The target was the bacterial ribosomal silencing factor RsfS.

Target sequence: MNLTLRDTLAVIAEAVSDKKGTEPVFLDLRGVVDYLDVICITSGETSLQNRAVADRVVERLKNCDIIPLSLQGYEDGSWILLDYGAFVVHVMLPELRSFYRLEELWSEGRLITV

Starting nanobody, numbered sequentially along the chain: QVQLVESGGGLVQAGGSLRLSCAASGSLSGLLAMGWYRQAPGKQRELVAAINRGGTINYADSVKGRFTISRDNAKNTVYLQMNSLKPGDTAVYYCNLERYSRAALSPYWGQGTQVTVSS

Backbone model:
């Protein structure tokens, strides 16, 4: 995966905070599903802020030699997905986050305090 | 690999009712929501109603109180009960399914069913 799980999540959490992303949630999915280790979900109040949060996450992880496999939703900005393979980062407008409730899809995941 | 089969459209007089159904089949793991959109001639496709995997419902303001979305989980089918129909409800109605598949969001659409409301 990377240097350490905790170190990587700390980088993501700091990047989210730098751009005033809100309510970051980290779910440990190891032992729950076989296709992801961690899912991170956070919100920005606007599409512009969501793009800024995503940009900062990408920048900070690049400094640790961690590069995304793909991006989805960046141009629209209402729901951005950063796919890093073993983990994913969701940056969502609050209304989309409330409606889709991704956390409930992964209800067996363990919350990680970062 | 999701297929959506809509039925129930048709011609109805104003004030009348119709019930649309949409049966989903295929790979349904990661289902986030199902719902209905509509597109009238010369207009953009717009949300009518959606129901998330937990049963929470979102309606467009223009249909609140007149339309009801429901889901039969055993059949993977959603229904749209359309009451007090108005000529302005005339459109092609599309079933929609949103699915999270590994690390991608995947929208699926039905072929559409015509609803025509005559005055």
């Amino acid at each position: 995966m990377n240097l350490t799980l905790r170190d990587t999540l700390a980088v993501i959490a700091e990047a989210v905070s730098d751009k005033k992303g809100t309510e970051p949630v980290f779910l440990d999915l190891r032992g729950v599903v076989d296709y992801l280790d961690v899912i991170c979900i956070t919100s920005g109040e606007t599409s512009l802020q969501n793009r800024a949060v995503a940009d900062r996450v990408v920048e900070r992880l690049k400094n640790c030699d961690i590069i995304p496999l793909s991006l989805q939703g960046y141009e629209d900005g209402s729901w951005i997905l950063l796919d890093y393979g073993a983990f994913v980062v969701h940056v969502m407008l609050p209304e989309l986050r409330s409606f889709y409730r991704l956390e409930e899809l992964w209800s067996e995941g363990r919350l990680i305090t970062v | 690999q999701v297929q959506l089969v809509e039925s129930g459209g048709g011609l109805v007089q104003a004030g009348g009712s119709l019930r649309l159904s949409c049966a989903a089949s295929g790979s349904l793991s990661g289902l986030l929501a199902m719902g209905w959109y509509r597109q009238a001639p010369g207009k953009q496709r717009e949300l009518v109603a959606a129901i998330n995997r937990g049963g929470t419902i979102n309606y467009a303001d223009s249909v609140k109180g007149r339309f009801t979305i429901s889901r039969d989980n055993a059949k993977n089918t959603v229904y749209l009960q359309m009451n007090s129909l108005k000529p302005g409800d005339t459109a092609v109605y599309y079933c929609n399914l949103e699915r999270y598949s590994r690390a991608a969001l995947s929208p699926y659409w039905g072929q559409g069913t015509q609803v025509t409301v005559s005055s």

Every structure and outcome described here was computed from a model of the interface, and none was measured.

## Design 1: Y100R + A103K

Making Y100R + A103K in the binder's CDR3 was predicted to be very harmful. Binder Y100 had hydrogen-bonded to target H90 and rested against target L105 and W106, while binder A103 touched target D83. The variant could not be placed reliably, perhaps because arginine suited that largely nonpolar patch poorly. The starting nanobody remained the incumbent, the best design so far.

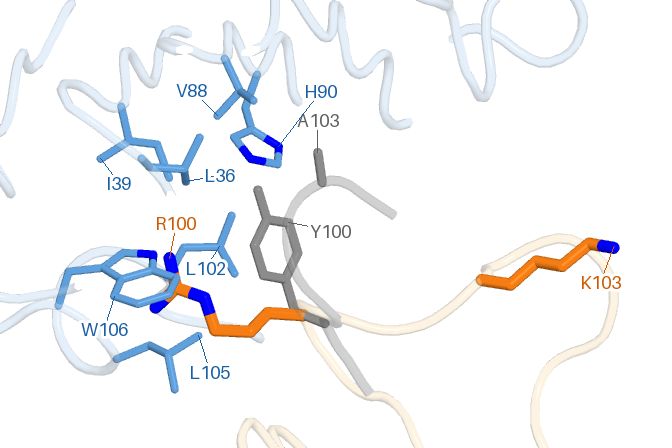
Y100R + A103K overlaid on the earlier pose near target H90 and W106, with old side chains gray, new ones orange and target residues blue. Each close-up shows one of several predicted models, with close polar atoms joined by dashes; the discussion ignores those that don't recur across predictions.

## Design 2: N52H + R102S

With N52H + R102S, the nanobody was less likely to bind, by the model. In CDR2, N52 had lain against target F99 and hydrogen-bonded to its backbone, while R102 in CDR3 met target Y35. No dependable pose emerged to show which change mattered, and both were dropped.

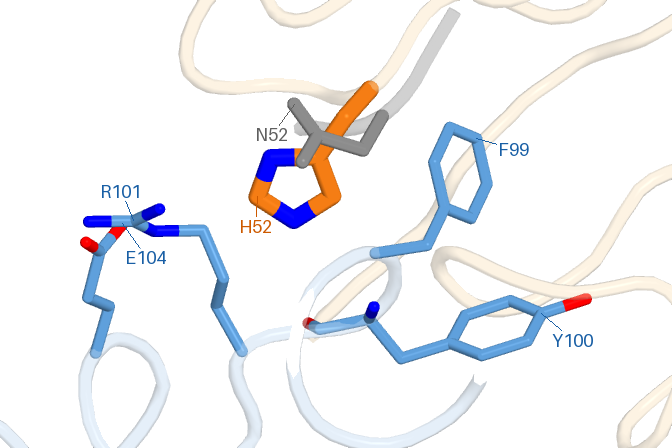
N52H superimposed on the earlier pose, beside target F99, Y100 and R101.

## Design 3: G30M + E98F + L105H

The combination G30M + E98F + L105H was predicted to be neutral. The binder adopted a different pose, with M30 reaching target Y35 and F98 meeting target W79, Y100 and L102, where E98 had met only Y100. Binder H105 still touched target Q72, but lacked the leucine's backbone hydrogen bond to it and its contact with target W79. Gains and losses may have cancelled out, and the incumbent stayed.

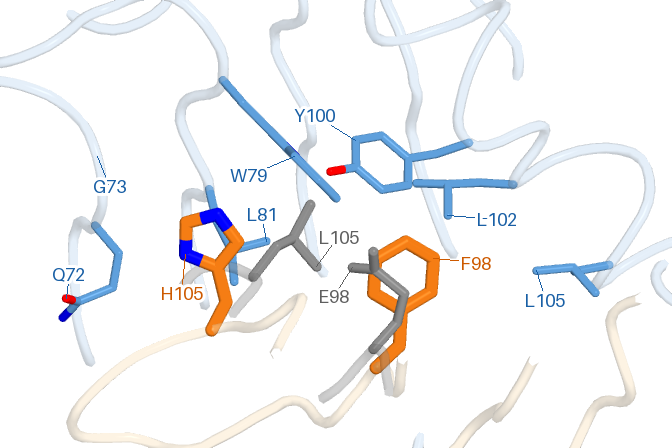
E98F + L105H near target Q72, W79 and Y100, with the old binder overlaid on the new pose.

## Design 4: R53H + R99K

R53H + R99K was predicted to be helpful and became the incumbent. In CDR2, R53 had simply leaned on target L105. Histidine kept that contact, added target E104, and hydrogen-bonded to the backbone of target Y100 and R101. Elsewhere, binder L32 reached target L105, while binder L105 lost its backbone hydrogen bond to target Q72.

Binder position 99 made no lasting contact either way, so H53 was the likelier contributor. Its compact ring can combine packing with hydrogen bonding, which plausibly suited this stretch of accessible backbone.

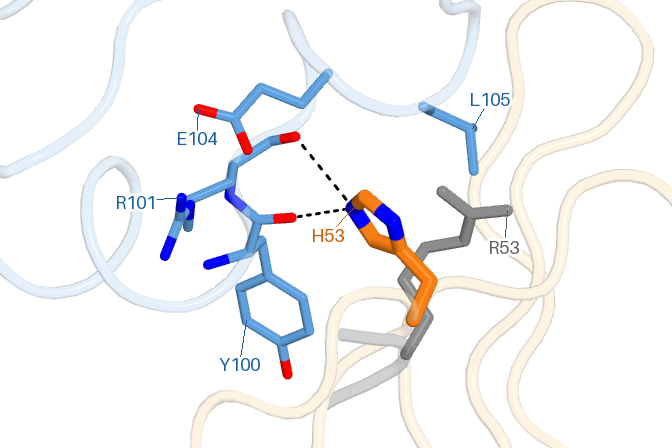
R53H beside target Y100, R101, E104 and L105.

## Design 5: G30F + H53S

The model judged G30F + H53S deleterious, and it was set aside. In CDR1, F30 reached target Y35 and W106, where glycine had only grazed target L105. However, S53 held none of the histidine's contacts, and binder L32 lost touch with target L105. Serine was probably too short to reach the target backbone, a loss the new aromatic packing apparently could not repay.

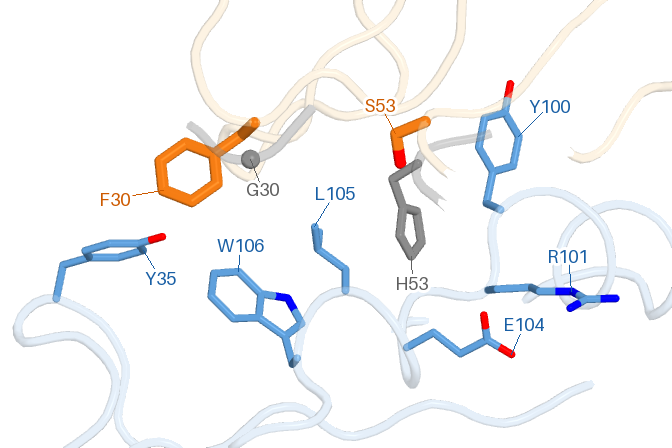
G30F + H53S with target Y35, Y100, R101 and W106.

## Design 6: Y100R + R102Y + A103R

Y100R + R102Y + A103R made binding much less likely, by the model, so the incumbent stood. Binder Y100 had sat among target H90, L102, L105 and W106, with binder R102 against target Y35 and A103 scarcely engaged. The variant had no trustworthy pose. Arginine at position 100 was again a suspect, although it never appeared alone.

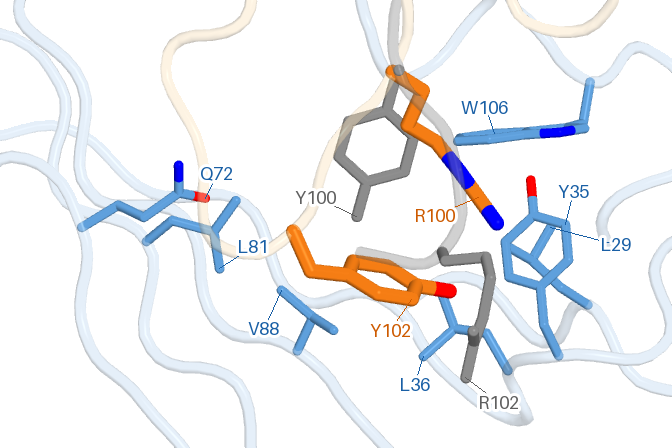
Y100R + R102Y overlaid on the earlier pose, near target Y35, L36 and W106.

## Design 7: A50H + L105F

The pair A50H + L105F was predicted to be harmful and was not kept. Binder F105 extended the leucine's contact with target W79 to target Y100, L102 and L105. Meanwhile, binder position 50 traded target F99 for target L105, and binder H53 lost its hydrogen bond to the backbone of target R101. The extra bulk may have disturbed how CDR2 was seated.

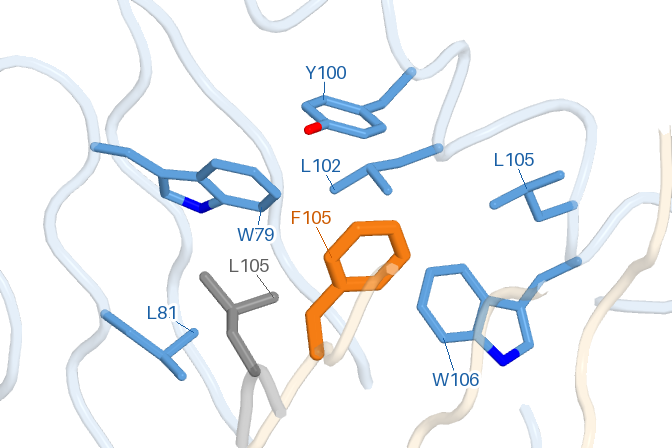
L105F among target W79, Y100, L102 and L105.

## Design 8: H53W + Y100H

A nanobody carrying H53W + Y100H was less likely to bind than the incumbent, by the model, and was discarded. Binder W53 retained the hydrogen bond to the backbone of target Y100 but only rested against R101. Binder H100 still bonded to target H90, yet gave up the tyrosine's packing, including that on target W106. Binder L32 also slipped off target L105. Either substitution could have been responsible.

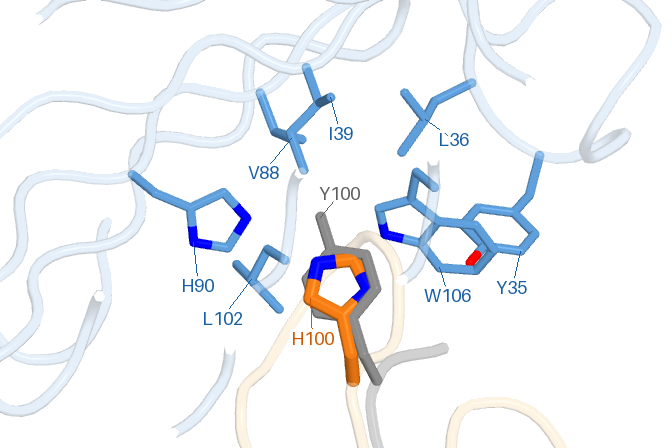
Y100H near target H90, L102 and W106.

## Design 9: L32Y + A104V

L32Y + A104V was predicted to be strongly deleterious, leaving the incumbent in place. In CDR1, L32 had nestled against target Y100, L102 and L105, whereas binder A104 only skimmed target Q72 and L81. The model could not settle on a pose. Tyrosine may have been too large for the leucine's site, though valine could not be cleared of blame.

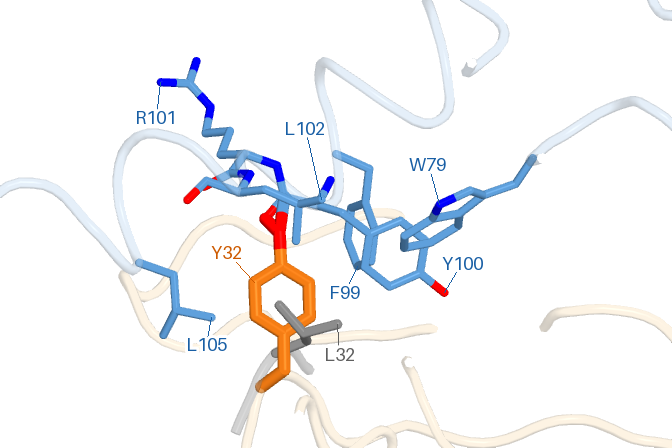
L32Y beside target Y100, L102 and L105.

## Design 10: L32E + I51L + E98P

After L32E + I51L + E98P, binding was far less likely, by the model, and none of the three was retained. Binder L32 and E98 had both contacted target Y100, while binder I51 brushed target F99. Without a reliable pose, the explanation was only a guess: glutamate brought charge to a hydrophobic patch, and proline may have distorted the base of CDR3.

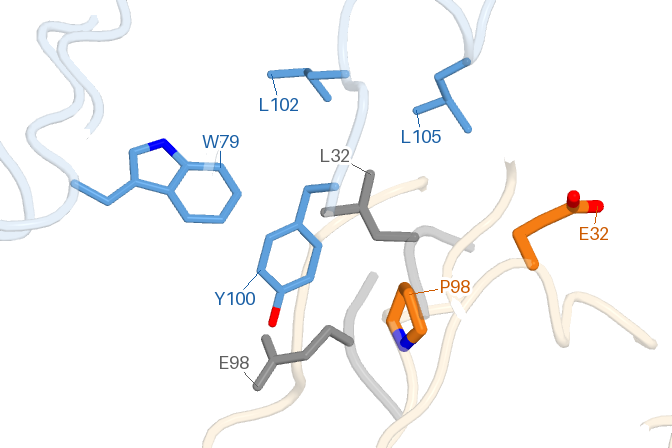
L32E + E98P superimposed on the earlier pose, near target W79, Y100 and L102.

## Design 11: L32Y + L105P

The prediction for L32Y + L105P was that it would be very harmful, and the incumbent held. The substitutions replaced the binder leucines that covered target Y100, L102 and W79, and no convincing pose resulted. This second setback with Y32 suggested limited room there, but proline could also have bent CDR3.

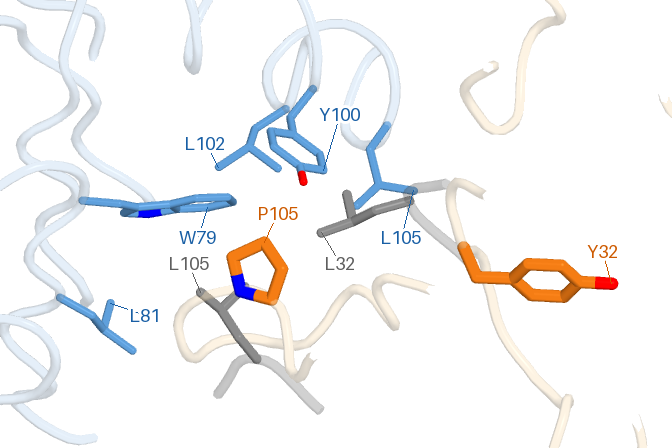
L32Y + L105P with target W79, L81, Y100 and L102.

## Design 12: Y100R + L105T

Y100R + L105T was predicted to be severely deleterious and went no further. It removed both the binder tyrosine bonded to target H90 and the leucine lying on target W79, and the complex could not be modelled with confidence. Every design containing Y100R had fared this way despite different accompanying substitutions, which pointed toward the long, charged arginine.

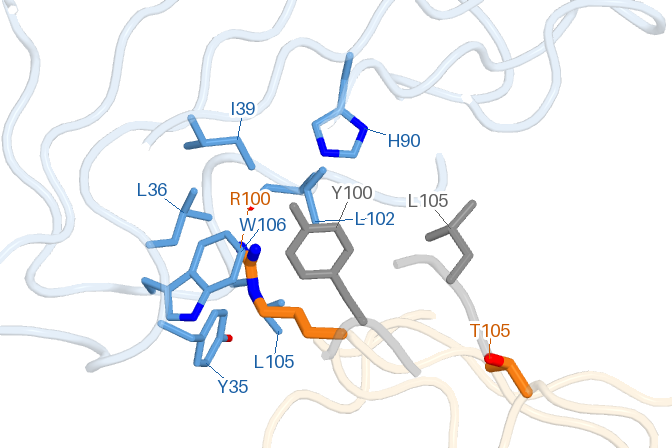
Y100R + L105T overlaid on the earlier pose, near target H90, L102 and W106.

## Design 13: N58K + A104L

Introducing N58K + A104L was predicted to be beneficial, and both joined R53H + R99K in the incumbent. Binder K58 lay against target F99, as asparagine had. The clearer change was in CDR3, where A104 had hardly reached the target and leucine now pressed on target Q72 and W79. Binder R102 also gained a backbone hydrogen bond to target Q72, and binder L105 met target Y100. The longer nonpolar side chain plausibly filled unused space, although K58 may have contributed.

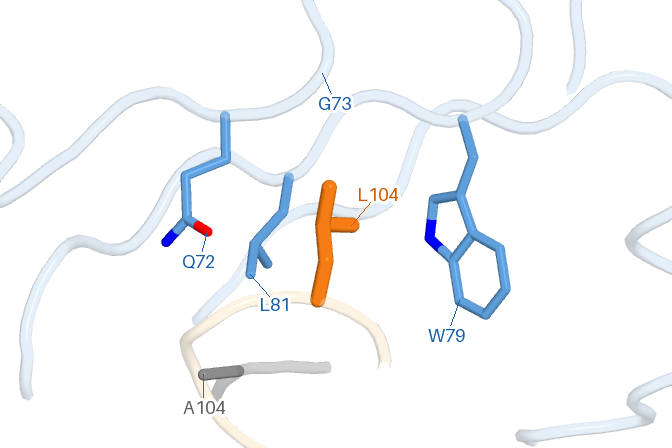
A104L beside target Q72, W79 and L81.

## Design 14: H53N + A103R

By the model, H53N + A103R left the nanobody less likely to bind, so the incumbent was unchanged. Binder N53 lost the histidine's hydrogen bonds and its packing on target E104 and L105. Binder R103, like alanine, only grazed target Q72 and L81, and binder Y100 lost a contact with target I39. As with serine, a small polar residue seemed unable to replace the histidine ring.

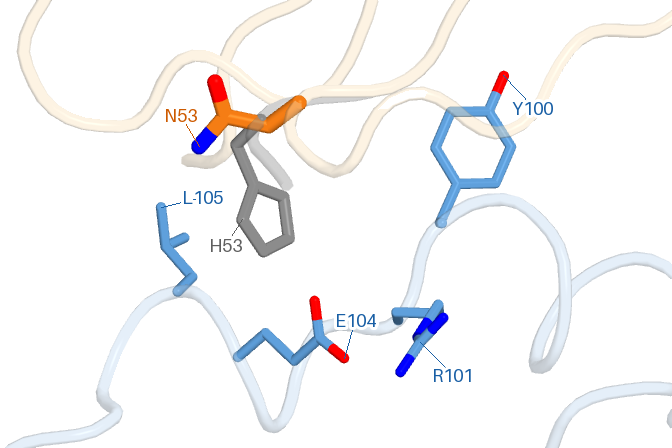
H53N near target Y100, R101, E104 and L105.

## Design 15: Y100Q + A103R + P107S

Y100Q + A103R + P107S was predicted to be helpful and took over as the incumbent. Binder Q100 exchanged the tyrosine's broad packing and its bond to target H90 for packing and a hydrogen bond at target W106. Binder R103, replacing a barely engaged alanine, formed a salt bridge with target D83 and lay along L36, G85 and V88. Position 107 made no steady contact before or after.

Binder A33, R102 and L104 gained packing on target Y100, Y35 and D83, respectively. In return, binder L32 left target L105, E98 lost a hydrogen bond to target Y100, and R102 lost one to the backbone of target Y35.

The same arginine had done little in design 14. Glutamine may have made room for it, or losing the proline may have relaxed the loop, but no variant separated these effects.

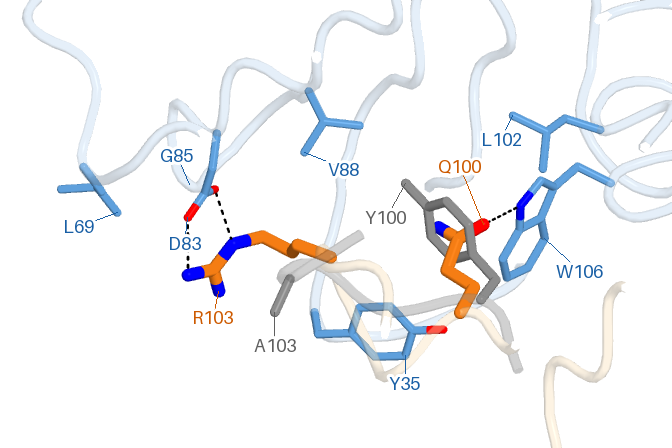
Y100Q + A103R with target D83, G85, V88 and W106.

## Design 16: R102S + L104F

R102S + L104F was predicted to be harmful and was not adopted. Binder S102 preserved the contact with target Y35, but F104 only skimmed target S70, Q72 and D83, where leucine had sat against Q72 and D83. The rigid ring may have fitted less well, though losing the arginine could also have mattered.

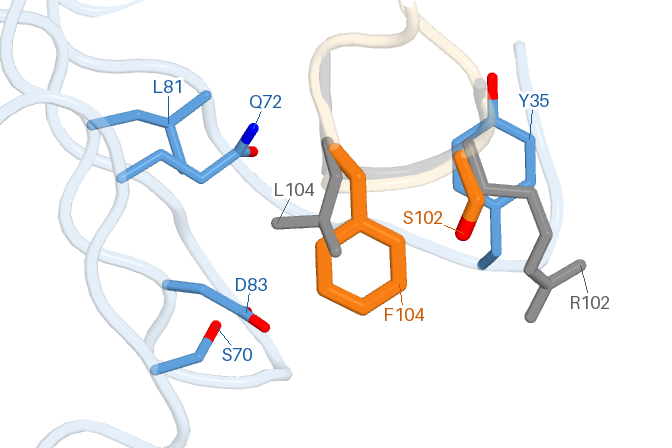
R102S + L104F near target Y35, S70, Q72 and D83.

## The resulting nanobody

Design 15 was the best overall, carrying R53H + N58K + R99K + Y100Q + A103R + A104L + P107S. By the model, it was far more likely to bind than the starting nanobody, and its interface was predicted with confidence.

Final sequence: QVQLVESGGGLVQAGGSLRLSCAASGSLSGLLAMGWYRQAPGKQRELVAAINHGGTIKYADSVKGRFTISRDNAKNTVYLQMNSLKPGDTAVYYCNLEKQSRRLLSSYWGQGTQVTVSS

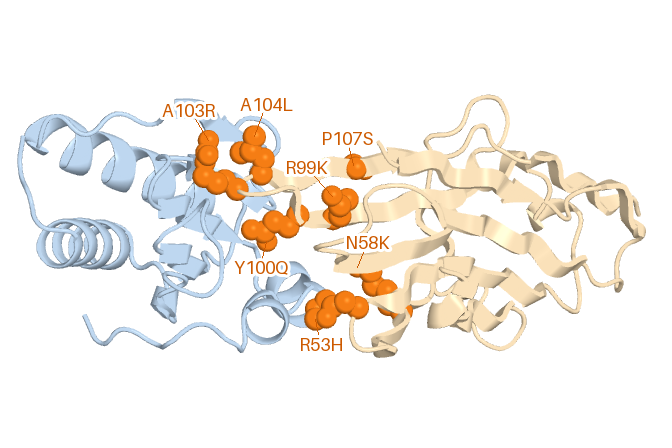
The final complex, with the target pale blue, the binder pale orange and side chains that differ from the start as orange spheres.

## What RsfS wanted from a binder

The predictions favored close packing around target F99, Y100 and L102, supplied by binder L32, the small A33 and A50, and the longer K58 and E98. They also favored hydrogen bonds to the neighboring target backbone, from binder N52 and a compact polar ring at position 53. In CDR3, the preferred arrangement combined glutamine at 100 against target W106, arginine at 103 against target D83, and leucines at 104 and 105 over target Q72, W79 and L81.

The predictions most strongly disfavored designs with arginine at binder position 100, tyrosine or glutamate at 32, or proline at 98 or 105. Designs that replaced H53, or put aromatic rings at 50 and 105 together or at 104, also lost ground. All these substitutions came in combinations, so each warning was an inference, but added bulk was never favored when it came with the loss of CDR2's hydrogen bonds to the target backbone.